Our starting design was a nanobody with no settled place on its target, a DUF2383 domain-containing protein from Bacillota: the modelling could not say with confidence how the two sat together. Every structure and binding effect here, however believable, was computed rather than measured.

Here is the target: MNEDTRLLLKECDAGTKMAVDTIDQVLPSIHSSDFKNGLKKYRDAHVSFGDKLHALLSDGDEAAGDIGIMAKASARLMTGFRLMLDDSDKKIASMLTDGCNMGIKSIEKYLNQYTKASKEARKTAENIVRLEENMMEDLRPYL

And here is the starting nanobody: QVQLQESGGGLVQPGGSLRLSCAASGTDLSLARNGWYRQAPGKERELVASISIAGIIKYAESVEGRFTISRDNVKNTLYLQMNSLKPEDTAMYYCRDYITRSWGQGTQVTVSS

Co-folded model of the target and the binder:
Amino acid sequence: MNEDTRLLLKECDAGTKMAVDTIDQVLPSIHSSDFKNGLKKYRDAHVSFGDKLHALLSDGDEAAGDIGIMAKASARLMTGFRLMLDDSDKKIASMLTDGCNMGIKSIEKYLNQYTKASKEARKTAENIVRLEENMMEDLRPYL
Amino acid sequence: QVQLQESGGGLVQPGGSLRLSCAASGTDLSLARNGWYRQAPGKERELVASISIAGIIKYAESVEGRFTISRDNVKNTLYLQMNSLKPEDTAMYYCRDYITRSWGQGTQVTVSS
């Protein structure tokens, strides 16, 4: 596995783990059952992509340091959500939409930076971009 | 490997009904947006219906009220129920998984008297 492939996969893996953590933190605060149920499905999709990313990475090397950094960033975002206890499926949908945009921007930046990443790694990253685009579309009714 | 296999097409008279199936392997349809597209001879492939990961459904205006998309998560199969078929519905119908951008091979629907 070349270095660009490894770095692209590690960044995507950290991103999907952050997405799962973010979703888990906001789920208890969501009032609409349809919104909550739909978001659980997006959580499962991110877990599934995380599993694929882990399978593409070599065992044992890739997860520990990166997870720690992304876990800290995710914790700060989640603290903001918890402090906004006032209701609002609308506010949660808005913040999740912003997160999707940030995720897309980050992955496209990595695709431009890691130009020698394997076809499979690049295709997986592009599929995650599609997941985030689909999530934004499903969030629109709640904005 | 993701594989999508459409079935259920055929020749039918105007006003008739068909049910298309798309059996998936190598992917979990419940964890992806899926859709049906169609392509008539000499025309561009167009969206017929889609169902999101969250279960949000969209239809093309030309088929709304007549077609119903559904997904069976146990069978990992996408369906398109087509009622009140018209000659303009004649096309090759394709199943698509939006996340992996995979296509099936297509199934022909012909509406003719």

I number residues sequentially along each chain, not by an antibody scheme. Each mutant was made from, and compared with, the best design up to that point, which I call the parent sequence.

The first replacement, I53V in the nanobody's CDR2, was predicted to impair binding. It shortened a hydrophobic side chain by one carbon, but neither version was placed reliably enough to show why that mattered.

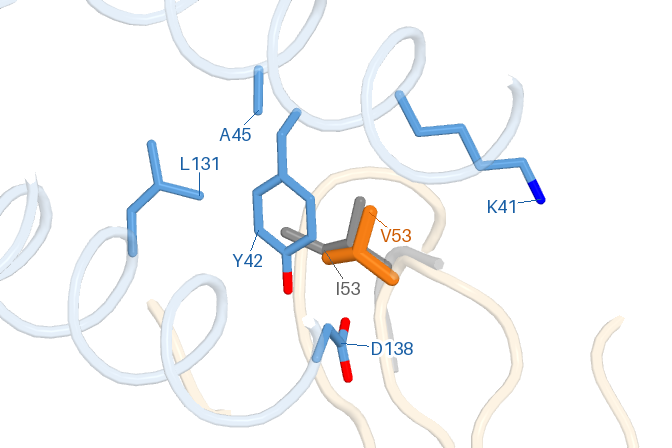
I53V with target K41, Y42 and L131; close-ups show the old side chain in gray, the new in orange and target residues in blue. Here and below, any dashes link polar atoms that lie close in one sampled model; the discussion ignores those that don't recur across predictions.

S52P, next door, was computed to be unfavorable. Proline removes a hydroxyl and constrains the backbone, though there were no trustworthy contacts to connect either change to the result.

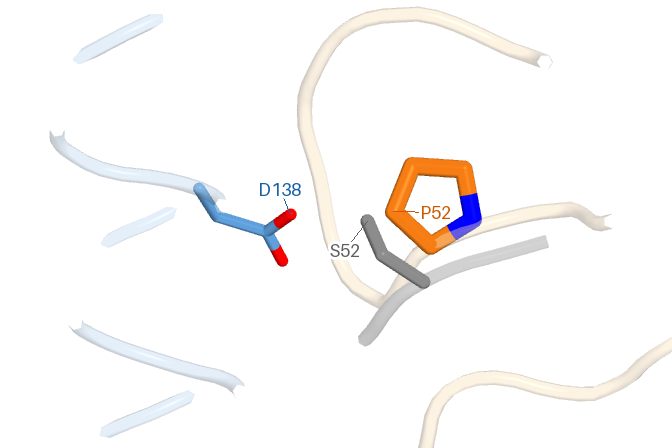
S52P with target D138.

With I56T, also in CDR2, binding was predicted to diminish. The side chain became smaller and more polar, and the nanobody's position stayed uncertain, leaving the cause open.

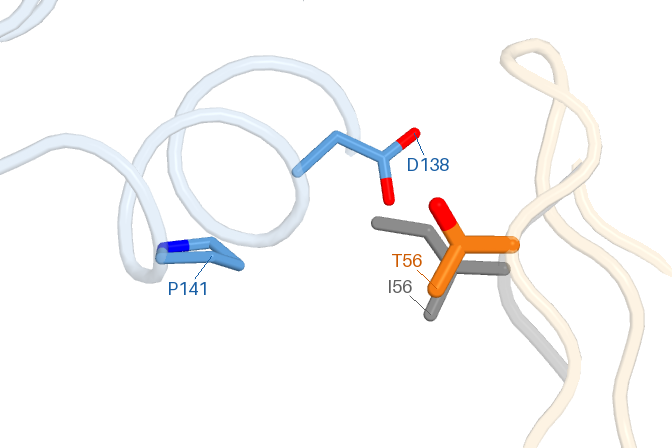
I56T with target D138 and P141.

The next mutant combined L31W in CDR1 with T100L and R101W in CDR3, and was predicted to impair binding. All that hydrophobic bulk produced no dependable interface to interpret.

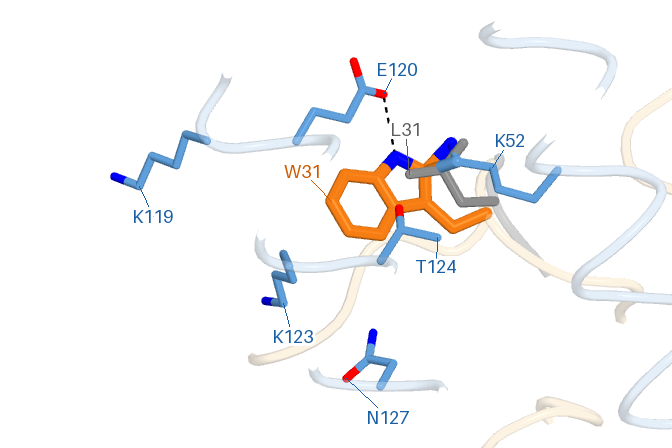
L31W with target K52, K123 and N127, the old binder laid onto the new pose.

I99V, in CDR3, was computed to be unfavorable. Again there were no reliable contacts before or after, and the starting design remained the parent sequence.

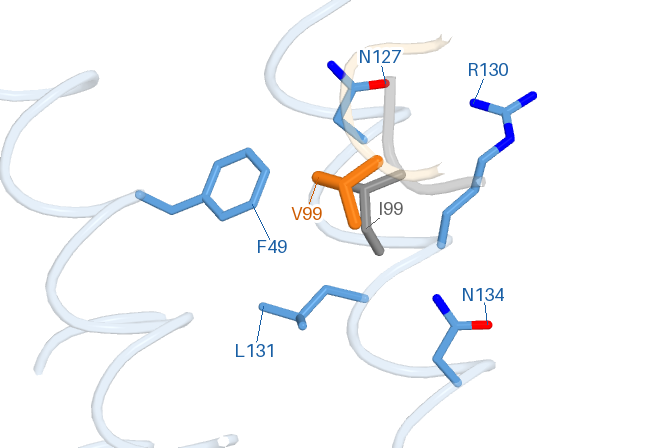
I99V with target F49, N127, R130 and L131.

Then came R33K in CDR1, which was predicted to boost binding greatly. The nanobody now took up a well-defined position on the target's helices, with K33 resting against target N134 and forming a salt bridge to target E137. Arginine and lysine are both positive, so I infer that shape mattered: lysine's compact tip may have fitted where arginine's broad guanidinium group did not. This mutant became the parent sequence.

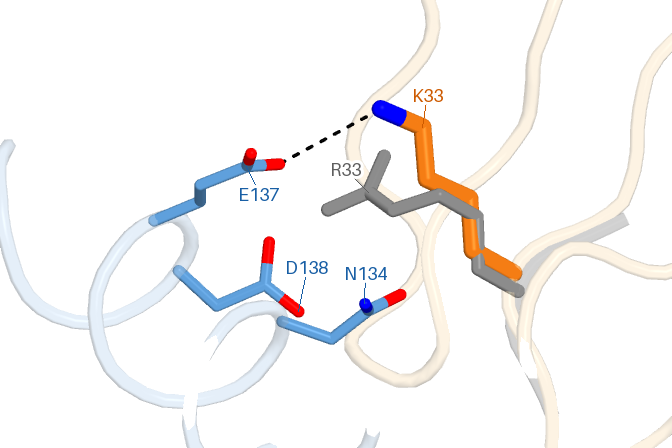
R33K with target N134, E137 and D138.

Together, L31F, S52K and I56E were predicted to impair binding severely. In the parent sequence, L31 lay against target D44 and A45, while S52 hydrogen-bonded to target D138 and I56 leaned on that same aspartate. The mutant could no longer be placed with confidence. Lysine may have been too long to stand in for serine, or glutamate may have been repelled by D138, but we cannot separate the three effects.

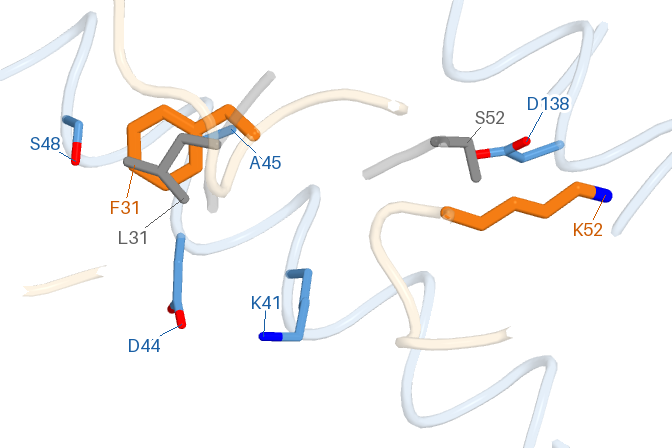
L31F and S52K with target D44, A45, S48 and D138.

Y98E, in CDR3, was predicted to improve binding. The tyrosine had only grazed target R130 and N134, and the glutamate just brushed R130, while the nanobody's I99 picked up a contact with N134. Such light contacts explain little, although a negative charge near the target's arginine may have helped even without a salt bridge. Y98E joined R33K in the parent sequence.

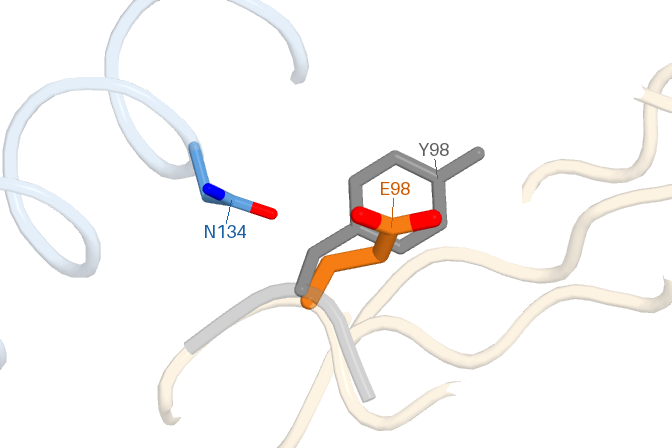
Y98E with target N134.

A mutant carrying S52P, I99P and R101Y was computed to be highly unfavorable. Consider what I99 had been doing: it nestled among target F49, N127, R130, L131 and N134, and its backbone hydrogen-bonded to R130. The nanobody's R101 also lay against R130, despite their shared positive charge.

The mutant sat differently. P99 now met target K41 and Y42, Y101 met target F49 and N127, and P52 skimmed target E137, with the serine's hydrogen bond to D138 gone. Any relief from separating two arginines was apparently outweighed, perhaps because the prolines reshaped two contacting loops.

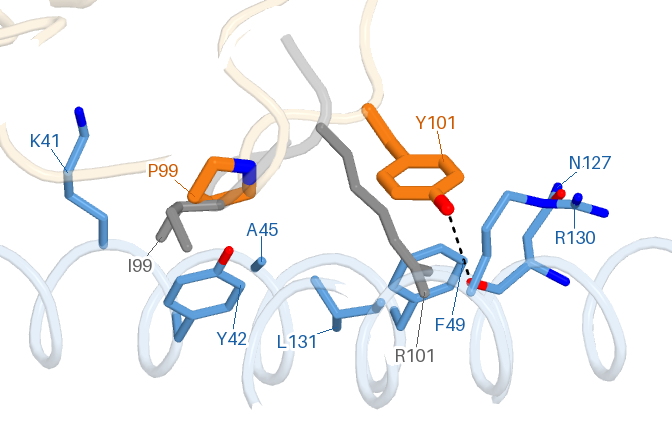
I99P and R101Y with target K41, Y42, F49 and N127, the old binder laid onto the new pose.

For L31H, I53N and I99Y in combination, binding was predicted to diminish sharply. All three original side chains were aliphatic and pressed against the target: L31 at D44 and A45, I53 at K41 and Y42, and I99 around F49 and L131. Afterwards, no convincing arrangement remained. These patches may prefer nonpolar partners, or tyrosine may have been too large, but no single replacement can be blamed.

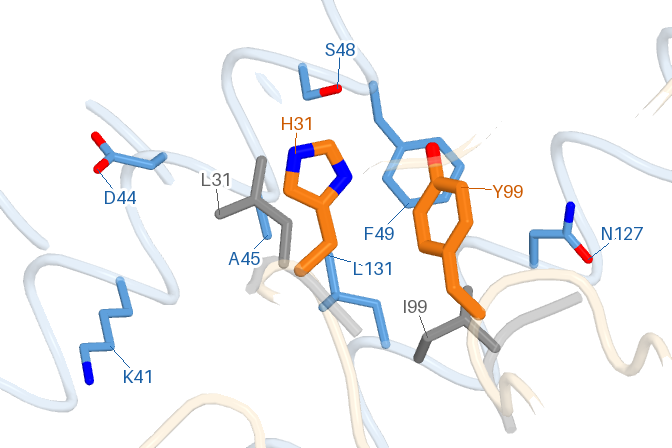
I99Y and L31H with target D44, A45, F49 and L131, the mutant laid onto the earlier design's pose.

Three CDR2 replacements, S52V, I53L and I56M, were jointly computed to be very unfavorable. The parent sequence had held target D138 through S52 and I56, and target K41 and Y42 through I53, whereas the mutant had no clear docking position. Valine cannot supply serine's side-chain hydrogen bond, which is one plausible cause. Leucine and methionine also differ in shape from isoleucine, and keeping a residue hydrophobic does not guarantee keeping its fit.

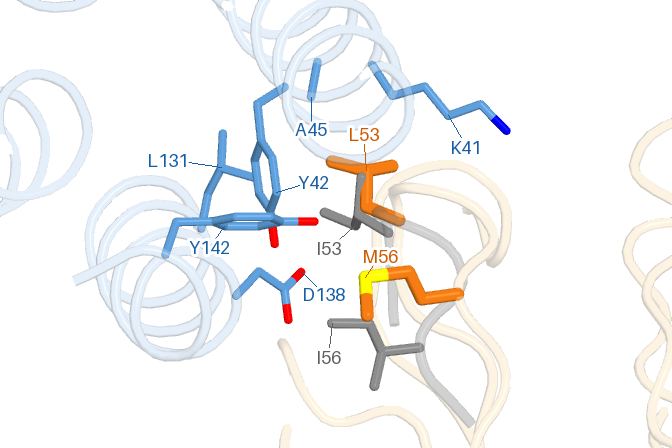
I53L and I56M with target K41, Y42 and D138.

L31F on its own was predicted to leave binding essentially unchanged. Phenylalanine kept leucine's contacts with target D44 and A45 and reached S48 as well, while the nanobody's I99 lost touch with target N134. There seemed to be room for a ring but no net benefit, and the parent sequence was retained.

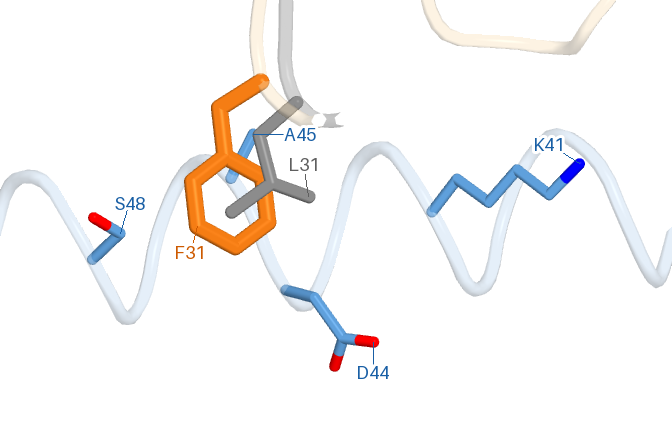
L31F with target D44, A45 and S48.

I53V, now in the presence of K33 and E98, was predicted to impair binding. Valine met target K41 and Y42 as isoleucine had, but over in CDR3, I99 lost its contacts with target F49 and N134. Trimming one loop may therefore have shifted how another was seated. The parent sequence stayed as it was.

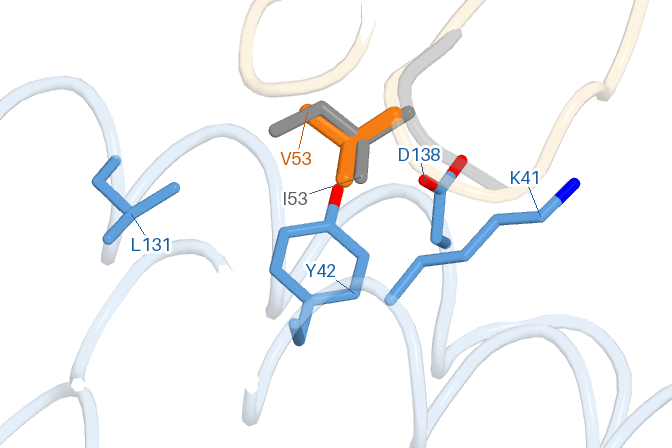
I53V with target K41, Y42, L131 and D138.

The combination of S30Q in CDR1 with L31F and I53V was predicted to improve binding, and it became the parent sequence. Neither serine nor glutamine at position 30 made lasting contact with the target. F31 again added target S48 to D44 and A45, and V53 stayed against target K41 and Y42. Elsewhere, the nanobody's A54 gained a contact with target G38, and I99 lost the one with N134.

Recall that L31F alone had been neutral and I53V alone unfavorable. S30Q was never tried by itself, so it may have acted independently or through its partners. A subtle reseating of the loops is possible, but the contacts do not settle the matter.

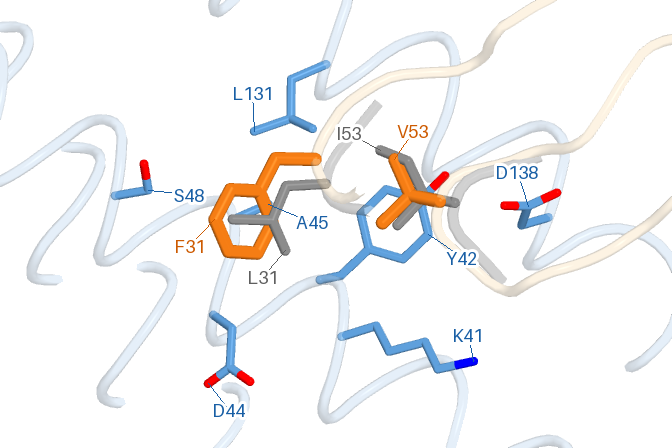
L31F and I53V with target K41, Y42, D44, A45 and S48.

K33E was predicted to diminish binding drastically, and was not kept. Lysine's salt bridge to target E137 disappeared, the glutamate found no consistent partner, and the nanobody adopted a different position. The likely reason is that an attraction to E137 had become a repulsion.

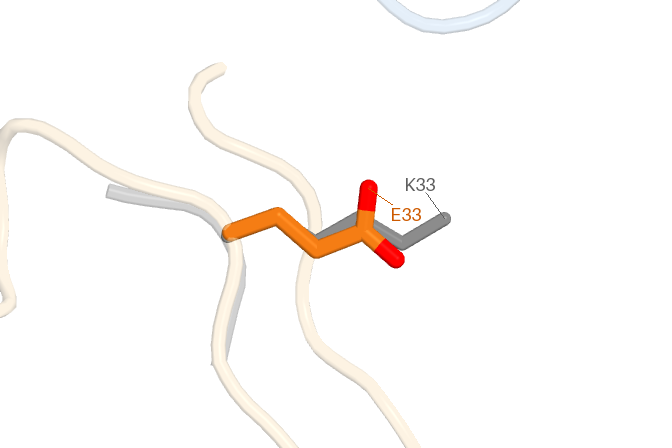
K33E, with the old binder laid onto the new pose.

So the best design overall carried S30Q, L31F, R33K, I53V and Y98E. It had a confidently modelled interface and was predicted to bind far better than the starting nanobody.

Here is its sequence: QVQLQESGGGLVQPGGSLRLSCAASGTDLQFAKNGWYRQAPGKERELVASISVAGIIKYAESVEGRFTISRDNVKNTLYLQMNSLKPEDTAMYYCRDEITRSWGQGTQVTVSS

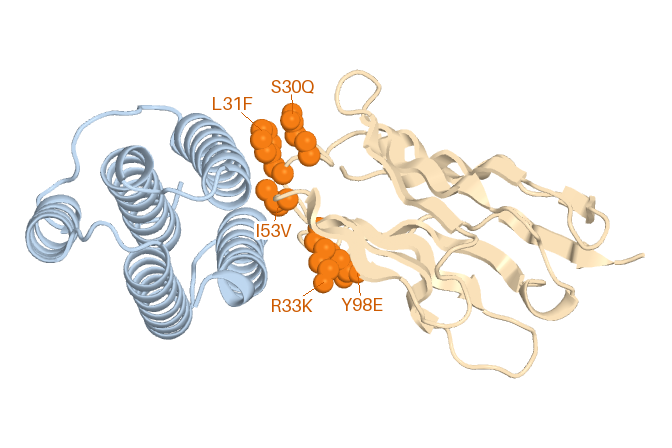
The whole final complex, with the target in pale blue, the binder in pale orange and side chains that differ from the start as orange spheres.

What, then, did this target want from a binder? The predictions favored lysine at nanobody position 33, paired with target E137, to which the nanobody's K58 also formed a salt bridge. At target D138, they favored a small hydrogen-bonding side chain, S52, accompanied by a backbone hydrogen bond from A54 and packing from I56.

They also favored hydrophobic side chains against the helices: isoleucine at 99 by target N127, R130 and L131, leucine or phenylalanine at 31 by D44 and A45, and a beta-branched residue at 53 by K41 and Y42. Valine at 53 came out ahead only alongside S30Q and L31F. At the edge of the interface, near target R130, glutamate was preferred to tyrosine at 98.

The predictions argued against arginine or glutamate at 33, and against the combinations that gave up S52 or I99. Every mutant that altered S52, I56 or I99 fared worse, although the largest of those losses came from several replacements at once.